Scientist: The site on SecB from Cesiribacter offers a strand with backbone groups available for hydrogen bonding, beside a helix that mixes greasy and charged side chains. How does a 64-residue minibinder satisfy both?

The target sequence is MEKKKVNLGLSIAGIVELGFYVNEEVSLPEGKEAGLNITLSVEPQLAEEMVRFTVEAGFNLPDEPARFLAGGKVRTDYKVENLKSLAVKQGEEERLELPDQIAITMLSIAISHLRALLARSVCGTRHSHLILPIVNPAELFQQVKAKATNE

The starting binder is QKKKGKIYFREDKDYYYLFFEKGGKVLALLLKKQKGFSLEEAKKIWYEFAKNRPEYQEVAELLQ

The predicted pose of the binder on its target:
Amino acid sequence: MEKKKVNLGLSIAGIVELGFYVNEEVSLPEGKEAGLNITLSVEPQLAEEMVRFTVEAGFNLPDEPARFLAGGKVRTDYKVENLKSLAVKQGEEERLELPDQIAITMLSIAISHLRALLARSVCGTRHSHLILPIVNPAELFQQVKAKATNE
Amino acid sequence: QKKKGKIYFREDKDYYYLFFEKGGKVLALLLKKQKGFSLEEAKKIWYEFAKNRPEYQEVAELLQ
């Protein structure tokens, strides 16, 4: 373990579609794999006891990254009871320290929302084979925790 | 005087990562690796993605 567990009241307060698109005028050449761009944004809102997870993905032509086949963006709003109890001051800034298991769960759920809605958006189109791949949320979270050299 | 955000890069076997931090906001951009694809090419793609999107303006500036 054993990470110290904090009992939090976690619920989903909203699932907000921020835009989906399918470009049927563009086709992937046979034998080529689409490029994939994924974006994650995490925004704590301590006063509202909320954390917003926004996930976006775009499938693009490999030789023309500005030309896309399909994509989508979804925000998941989490209500987290006692969120302020997890805030830690570092100098003049407050940082949120979510327990790892909770953060991984929130990330996994947010990605699954996008995968499902994107699959629905492309269903019945020429791009219906485009599927957001499995992204290991624990590995993504671990990469976020790993320190990087600052610029 | 405004505090600038920070970017840093990571990679694993499947993805290149760009992380941006400013205040309490964390942003992660993932680009799936492709054959012959380098971090420098990922940076170009991230710049093109970010430069016309107001929410990523500082990321675009830091990538130049």
């Amino acid at each position: 373990m054993e990470k110290k567990k904090v009992n939090l009241g976690l619920s989903i307060a909203g699932i907000v579609e921020l835009g989906f698109y399918v470009n049927e005028e563009v086709s992937l050449p046979e034998g080529k794999e689409a490029g994939l761009n994924i974006t994650l944004s995490v925004e704590p809102q301590l006063a509202e006891e909320m954390v917003r997870f926004t996930v976006e993905a775009g499938f693009n032509l490999p030789d023309e990254p500005a030309r896309f086949l399909a994509g989508g963006k979804v925000r998941t709003d989490y209500k987290v009871e006692n969120l302020k109890s997890l805030a830690v001051k570092q100098g003049e800034e407050e940082r949120l320290e979510l327990p790892d298991q909770i953060a991984i769960t929130m990330l996994s759920i947010a990605i699954s929302h996008l995968r499902a809605l994107l699959a629905r958006s492309v269903c019945g189109t020429r791009h219906s084979h485009l599927i957001l791949p499995i992204v290991n949320p624990a590995e993504l979270f671990q990469q976020v925790k790993a320190k990087a050299t600052n610029e | 005087q405004k505090k600038k955000g920070k970017i840093y890069f990571r990679e694993d076997k499947d993805y290149y990562y760009l992380f941006f931090e400013k205040g309490g906001k964390v942003l992660a951009l993932l680009l799936k690796k492709q054959k012959g694809f380098s971090l420098e090419e990922a940076k170009k793609i991230w710049y093109e993605f970010a430069k016309n999107r107001p929410e990523y303006q500082e990321v675009a500036e830091l990538l130049q």

Colleague: It begins by pairing its third strand with SecB's strand, while its first two strands meet that helix. All structures and binding changes here are computed, with nothing measured in a lab. Each variant is compared with the template, the best design so far.

Scientist: Does F19->Y + A28->W reduce the binder's affinity for the target?

Colleague: No, predicted affinity seems steady, so the template stays. On the third strand, W28 keeps the backbone bond to SecB's L40 and reaches its hydrophobic L107, L140, F141 and V144. On the second, Y19 retains target V144 but loses Q143. There seems to be room for bulk at 28, with no net benefit in this pairing.

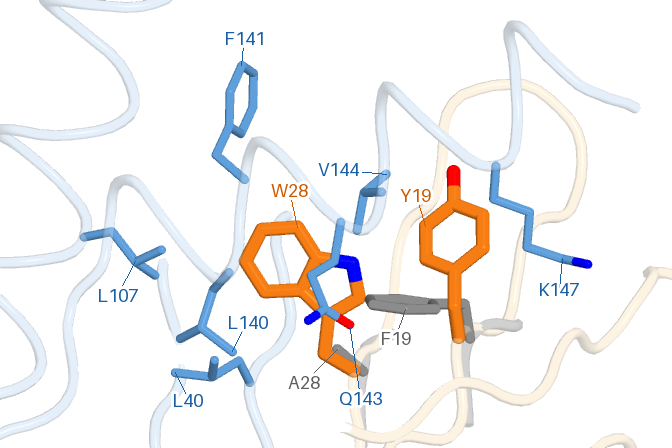
F19->Y + A28->W near target L40, L140 and V144, with old side chains gray, new ones orange and target residues blue. The close-ups each come from a single predicted structure, whose polar contacts are dashed; the text follows the consensus of the predictions, so the two can differ.

Scientist: Is Y15->M + K32->F harmful or helpful?

Colleague: Harmful, the prediction suggests, and no reliable placement emerges. The binder's second-strand Y15 grazes SecB's L36, I38, P133 and V135, while third-strand K32 lies against L36 and bonds to its backbone. Either swap could disturb that end of the pairing.

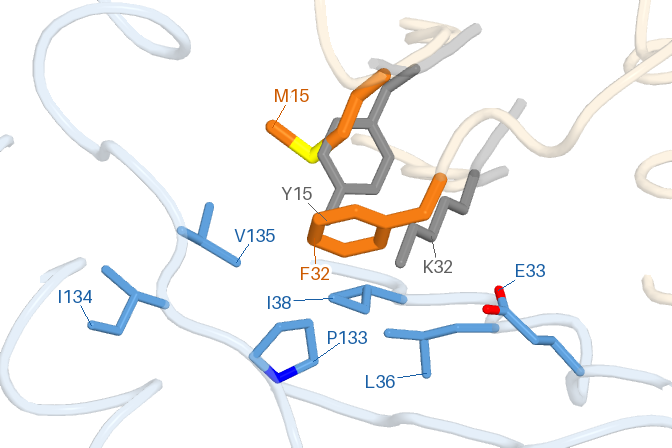
Y15->M + K32->F beside target L36, I38 and P133.

Scientist: How would you label G24->D + A28->H for binding: gain, loss or neutral?

Colleague: A predicted loss, with the binding position uncertain. The binder's G24 sits in a loop skimming SecB's V42 and P44, and may need glycine's flexibility. Alternatively, polar histidine may suit the greasy surroundings of target L40 poorly.

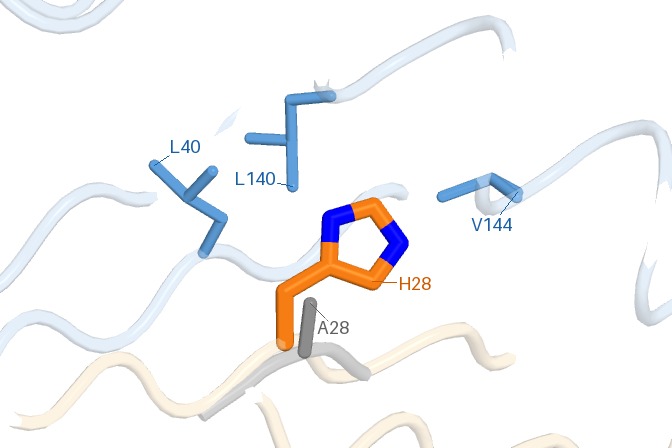
A28->H near target L40, L140 and V144.

Scientist: Does K3->N + A28->V + L29->K weaken binding?

Colleague: No, it looks unchanged in the model. Binder loop position 3 has no stable contact either way, and V28 preserves the backbone bond. K29 still lies against SecB's T39 and adds a hydrogen bond to it, but the binder's L27 and L31 lose contacts with target S41 and N37. These changes may cancel.

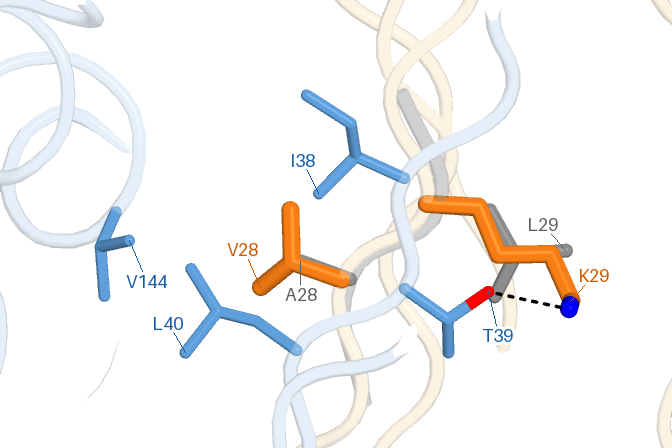
A28->V + L29->K alongside target T39 and L40.

Scientist: Does K6->R + G23->Q + L27->W hurt or help?

Colleague: It is predicted to hurt, leaving no trustworthy arrangement. The binder's first-strand K6 has no lasting contact, and loop residue G23 only brushes SecB's E93. Third-strand L27 rests on target T39 and S41, where tryptophan may be too bulky, though losing the glycine could matter too.

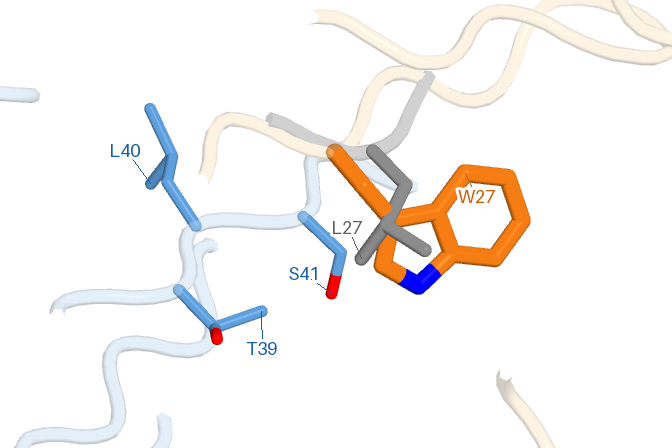
L27->W opposite target T39 and S41.

Scientist: Gain, loss or neutral for Y17->F + Q34->K?

Colleague: A computed loss. On the second strand, F17 lies against SecB's L140 as tyrosine does. In the loop after the third strand, K34 gives up glutamine's hydrogen bond to the target's E33 backbone and hardly reaches P62. Losing that bond without replacement packing may be the cost.

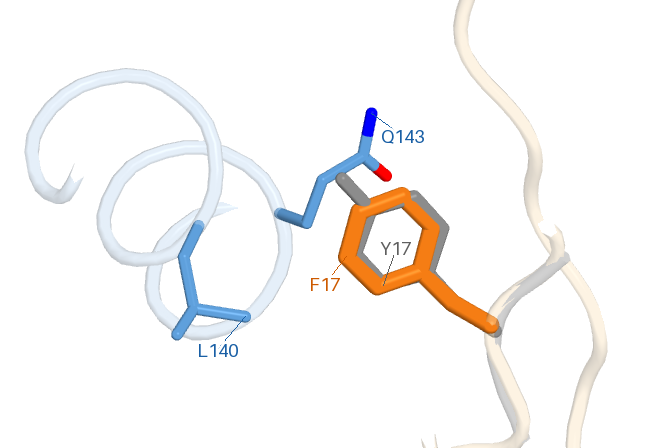
Y17->F near target L140 and Q143.

Scientist: Does I45->V + E55->Q lower affinity?

Colleague: Yes, modelled affinity seems to drop. In the binder's helix, the smaller V45 still meets SecB's P65. Loop residue E55, however, forms a salt bridge with target K73, which neutral glutamine scarcely touches. The missing charge pair is a plausible cause.

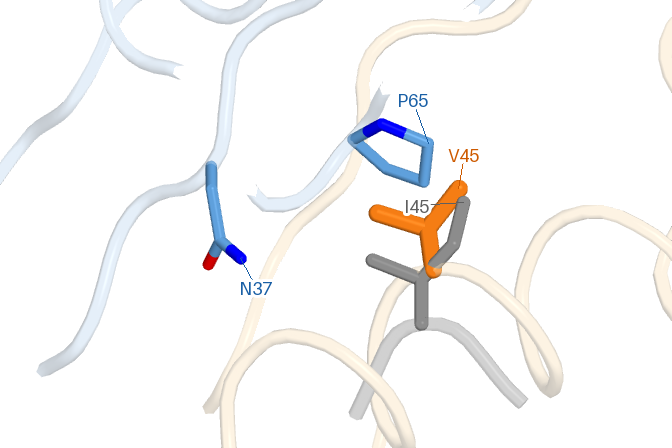
I45->V near target N37 and P65.

Scientist: Is F19->S + E21->A helpful or harmful?

Colleague: Harmful, by prediction. Both new second-strand residues contact SecB's K147, but serine doesn't replace the ring's packing against target Q143 and V144. Alanine also removes an acid from near target R95. I suspect the helix needs more cover than these small side chains offer.

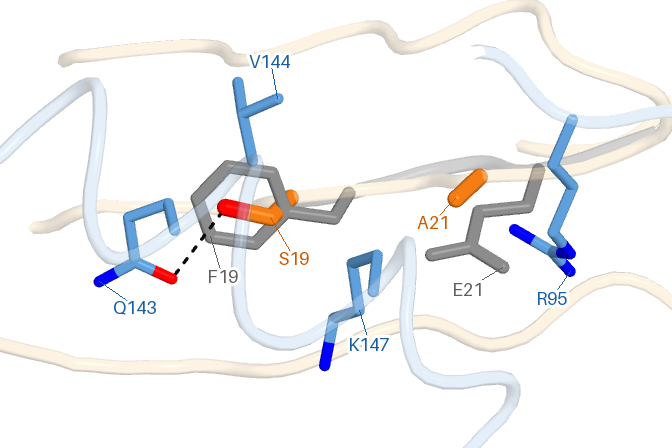
F19->S + E21->A with target R95, Q143, V144 and K147.

Scientist: What label does L30->D + K32->V get?

Colleague: A large predicted loss, and the model cannot settle on a complex. These binder positions bond to the backbones of SecB's I38 and L36. Aspartate is a poor strand former and puts charge near greasy side chains, while valine removes lysine's reach and charge. Either could undermine the pairing.

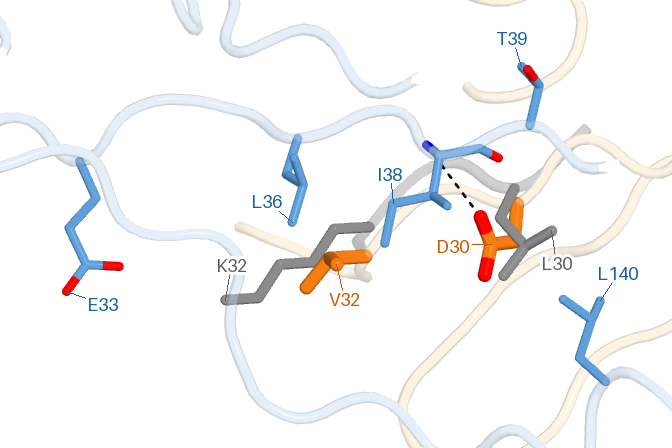
L30->D + K32->V across from target L36, I38 and L140.

Scientist: Does D12->N + A28->S + Y56->K reduce affinity?

Colleague: Yes, it is expected to fall, despite appealing contacts. First-strand N12 replaces a like-charge encounter with SecB's E139 by a hydrogen bond. Loop residue K56 keeps tyrosine's contact with target T39, hydrogen-bonds to it and forms a salt bridge with target E56. S28 keeps its backbone bond and touches target L40. The contacts don't explain the decline, though burying serine's hydroxyl could be costly.

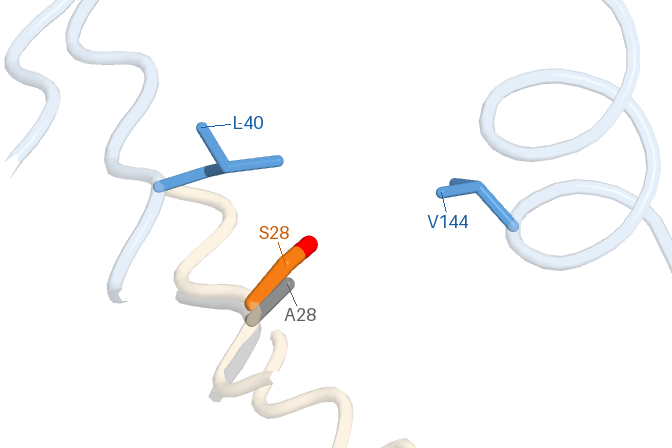
A28->S near target L40 and V144.

Scientist: Is G23->A + L27->F harmful or helpful?

Colleague: Very harmful, the model suggests, with no dependable docking. Again the binder loses a loop glycine and gains a ring over SecB's T39 and S41. A strained turn and a crowded strand are both possible, and these variants can't separate them.

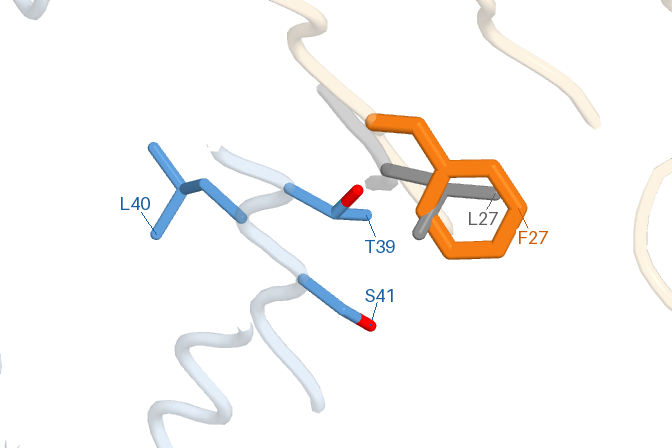
L27->F facing target T39 and S41.

Scientist: How would you label D12->N + Q34->M + F49->M?

Colleague: A predicted gain, and this becomes the template. N12 again hydrogen-bonds to SecB's E139, relieving the repulsion between acids. M34 trades a hydrogen bond for packing against target E33, A34 and P62, which may suit a long, flexible, nonpolar chain. In the binder's helix, M49 loses phenylalanine's faint contacts with target N37, T39 and E56. The credit belongs to the set, especially as N12 also appears in a losing variant.

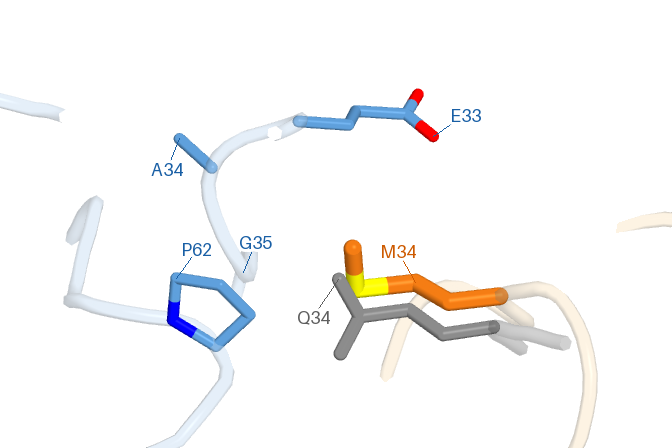
Q34->M beside target E33, A34 and P62.

Scientist: On that template, does Y15->G + A28->S + L31->M weaken binding?

Colleague: Yes, predicted binding weakens sharply, and the placement becomes unreliable. Glycine removes the ring near SecB's L36 and I38 and may loosen the binder's second strand. Serine again brings a hydroxyl to target L40, and methionine replaces a leucine resting on target N37. Blame can't be assigned to just one.

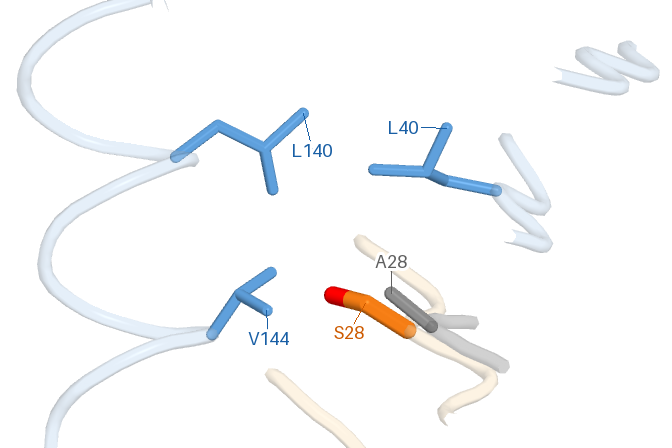
A28->S with target L40, L140 and V144.

Scientist: Does R10->L + E21->D help or harm?

Colleague: Neither, apparently, in the model. First-strand L10 loses arginine's hydrogen bond to the backbone of SecB's A146, but keeps Q143 and adds K147. D21 preserves the salt bridge that E21 makes with target R95 in this template. Packing and a shorter acid seem adequate substitutes, and the template stays.

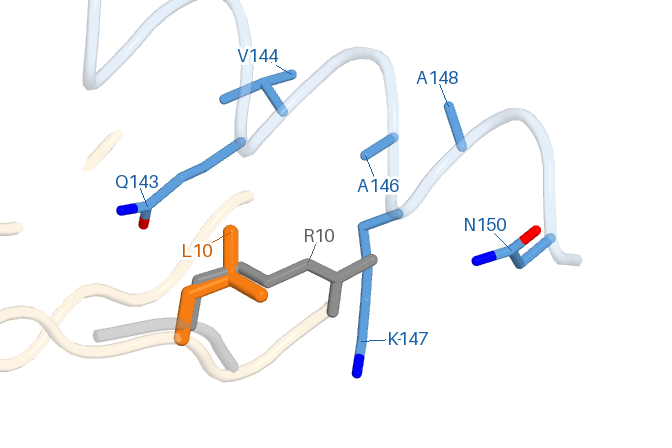
R10->L near target Q143, A146 and K147.

Scientist: Is E11->L + K32->L a gain, a loss or neutral?

Colleague: A large computed loss. First-strand position 11 only skims SecB's Q143 either way. L32 keeps the backbone bond and packing with target L36, but loses the salt bridge lysine now makes with target E33. The binder's M34 also slips off target P62. Lysine's charge may help secure this end.

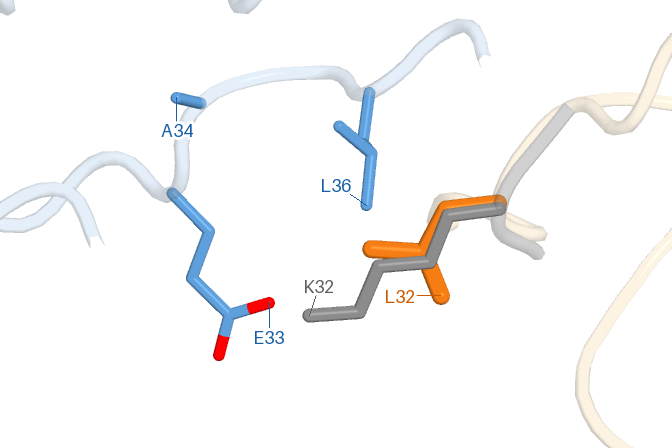
K32->L beside target E33, A34 and L36.

Scientist: Does V26->I + L29->M reduce affinity?

Colleague: No, predicted affinity seems to increase, so both swaps join the template. On the third strand, I26 keeps the backbone bond to SecB's V42, and the longer side chain reaches V144. M29 covers target T39 as leucine does, and the binder's L27 regains contact there. Snugger nonpolar packing is a reasonable explanation, though neither swap is tested alone.

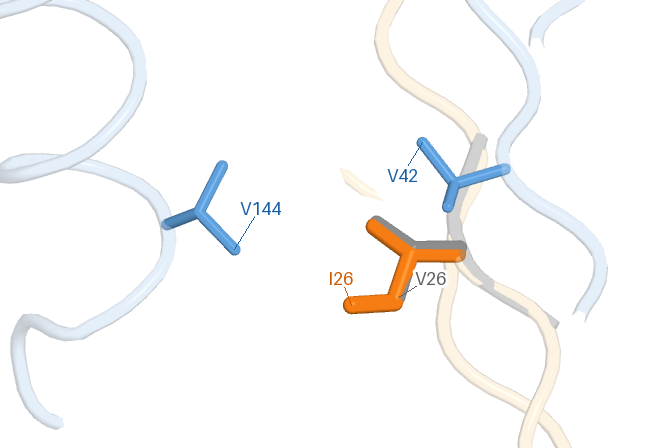
V26->I near target V42 and V144.

Scientist: Is Y8->A + L31->M harmful or helpful?

Colleague: Neither, as predicted, so it isn't carried forward. First-strand A8 loses tyrosine's hydrogen bond to the backbone of SecB's V144 and touches K147 instead. M31 still rests on target N37. New packing elsewhere, including the binder's L30 against target L140, may compensate.

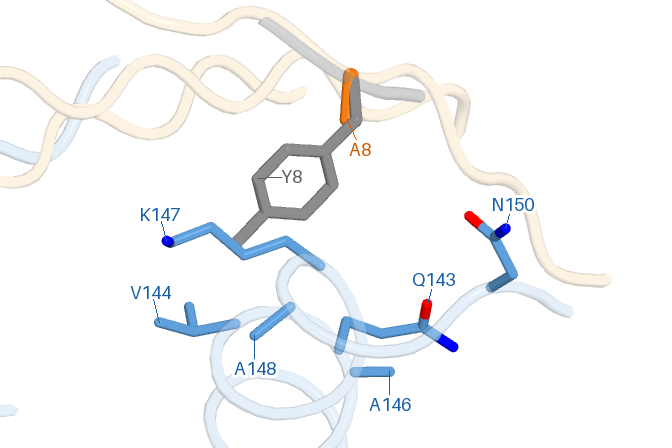
Y8->A near target V144 and K147.

Scientist: Which label fits K32->Q + Y56->I?

Colleague: Loss, and a large one in the model. Q32 holds on to SecB's L36 but lacks the salt bridge to E33, so polarity alone may not replace charge. The binder's I56 loses tyrosine's contact with target T39, and its M29 leaves T39 too. Both losses could contribute.

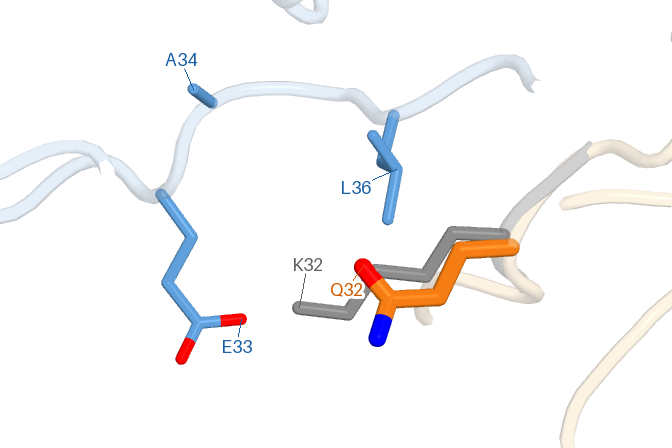
K32->Q near target E33 and L36.

Scientist: Does L27->F + L31->M + E55->M lower affinity?

Colleague: Yes, computed affinity drops steeply. F27 touches SecB's T39 but loses S41, and the binder's M29 and Y56 both come off T39. M55 forfeits the salt bridge to target K73. M31 keeps target N37 and is tolerated alongside Y8->A, so I suspect the other two swaps more.

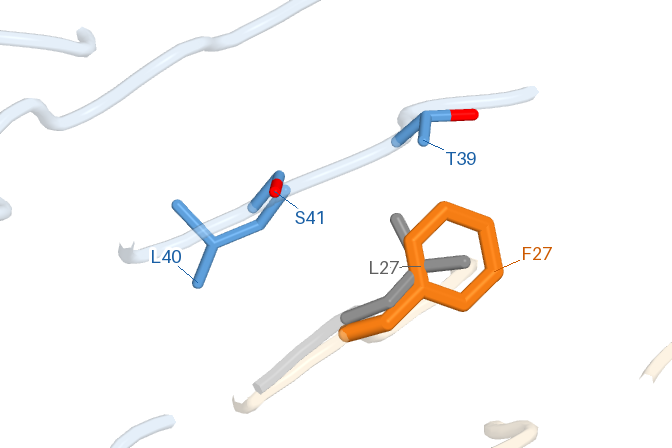
L27->F beside target T39 and S41.

Scientist: Which design comes out best overall?

Colleague: The one carrying D12->N + V26->I + L29->M + Q34->M + F49->M. It is predicted to bind far better than the start, with a confidently modelled interface.

Its sequence is QKKKGKIYFRENKDYYYLFFEKGGKILAMLLKKMKGFSLEEAKKIWYEMAKNRPEYQEVAELLQ

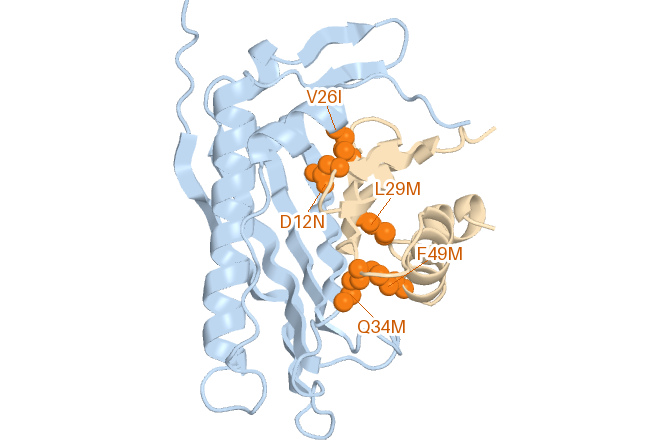
The whole final complex, with the target pale blue, the binder pale orange and side chains that differ from the start as orange spheres.

Scientist: So what does this target want from a binder?

Colleague: The predictions favor a strand whose positions 26, 28, 30 and 32 bond to the backbones of SecB's V42, L40, I38 and L36. They favor nonpolar side chains along it: isoleucine at 26, leucine at 27 and 30, methionine at 29, and alanine at 28, where larger hydrophobic residues also seem tolerated.

Around that strand, they favor binder rings at 17 and 19 against the target helix, neutral N12 beside target E139, M34 against target P62 and Y56 over target T39. The binder's K32 and E55 supply opposite charges for SecB's E33 and K73.

Avoid removing those charges, placing rings at binder position 27, putting polar residues at 28 or 30, or replacing the binder's Y15 or loop glycines. Each accompanies predicted losses, though always with other swaps, so these are leads rather than isolated causes.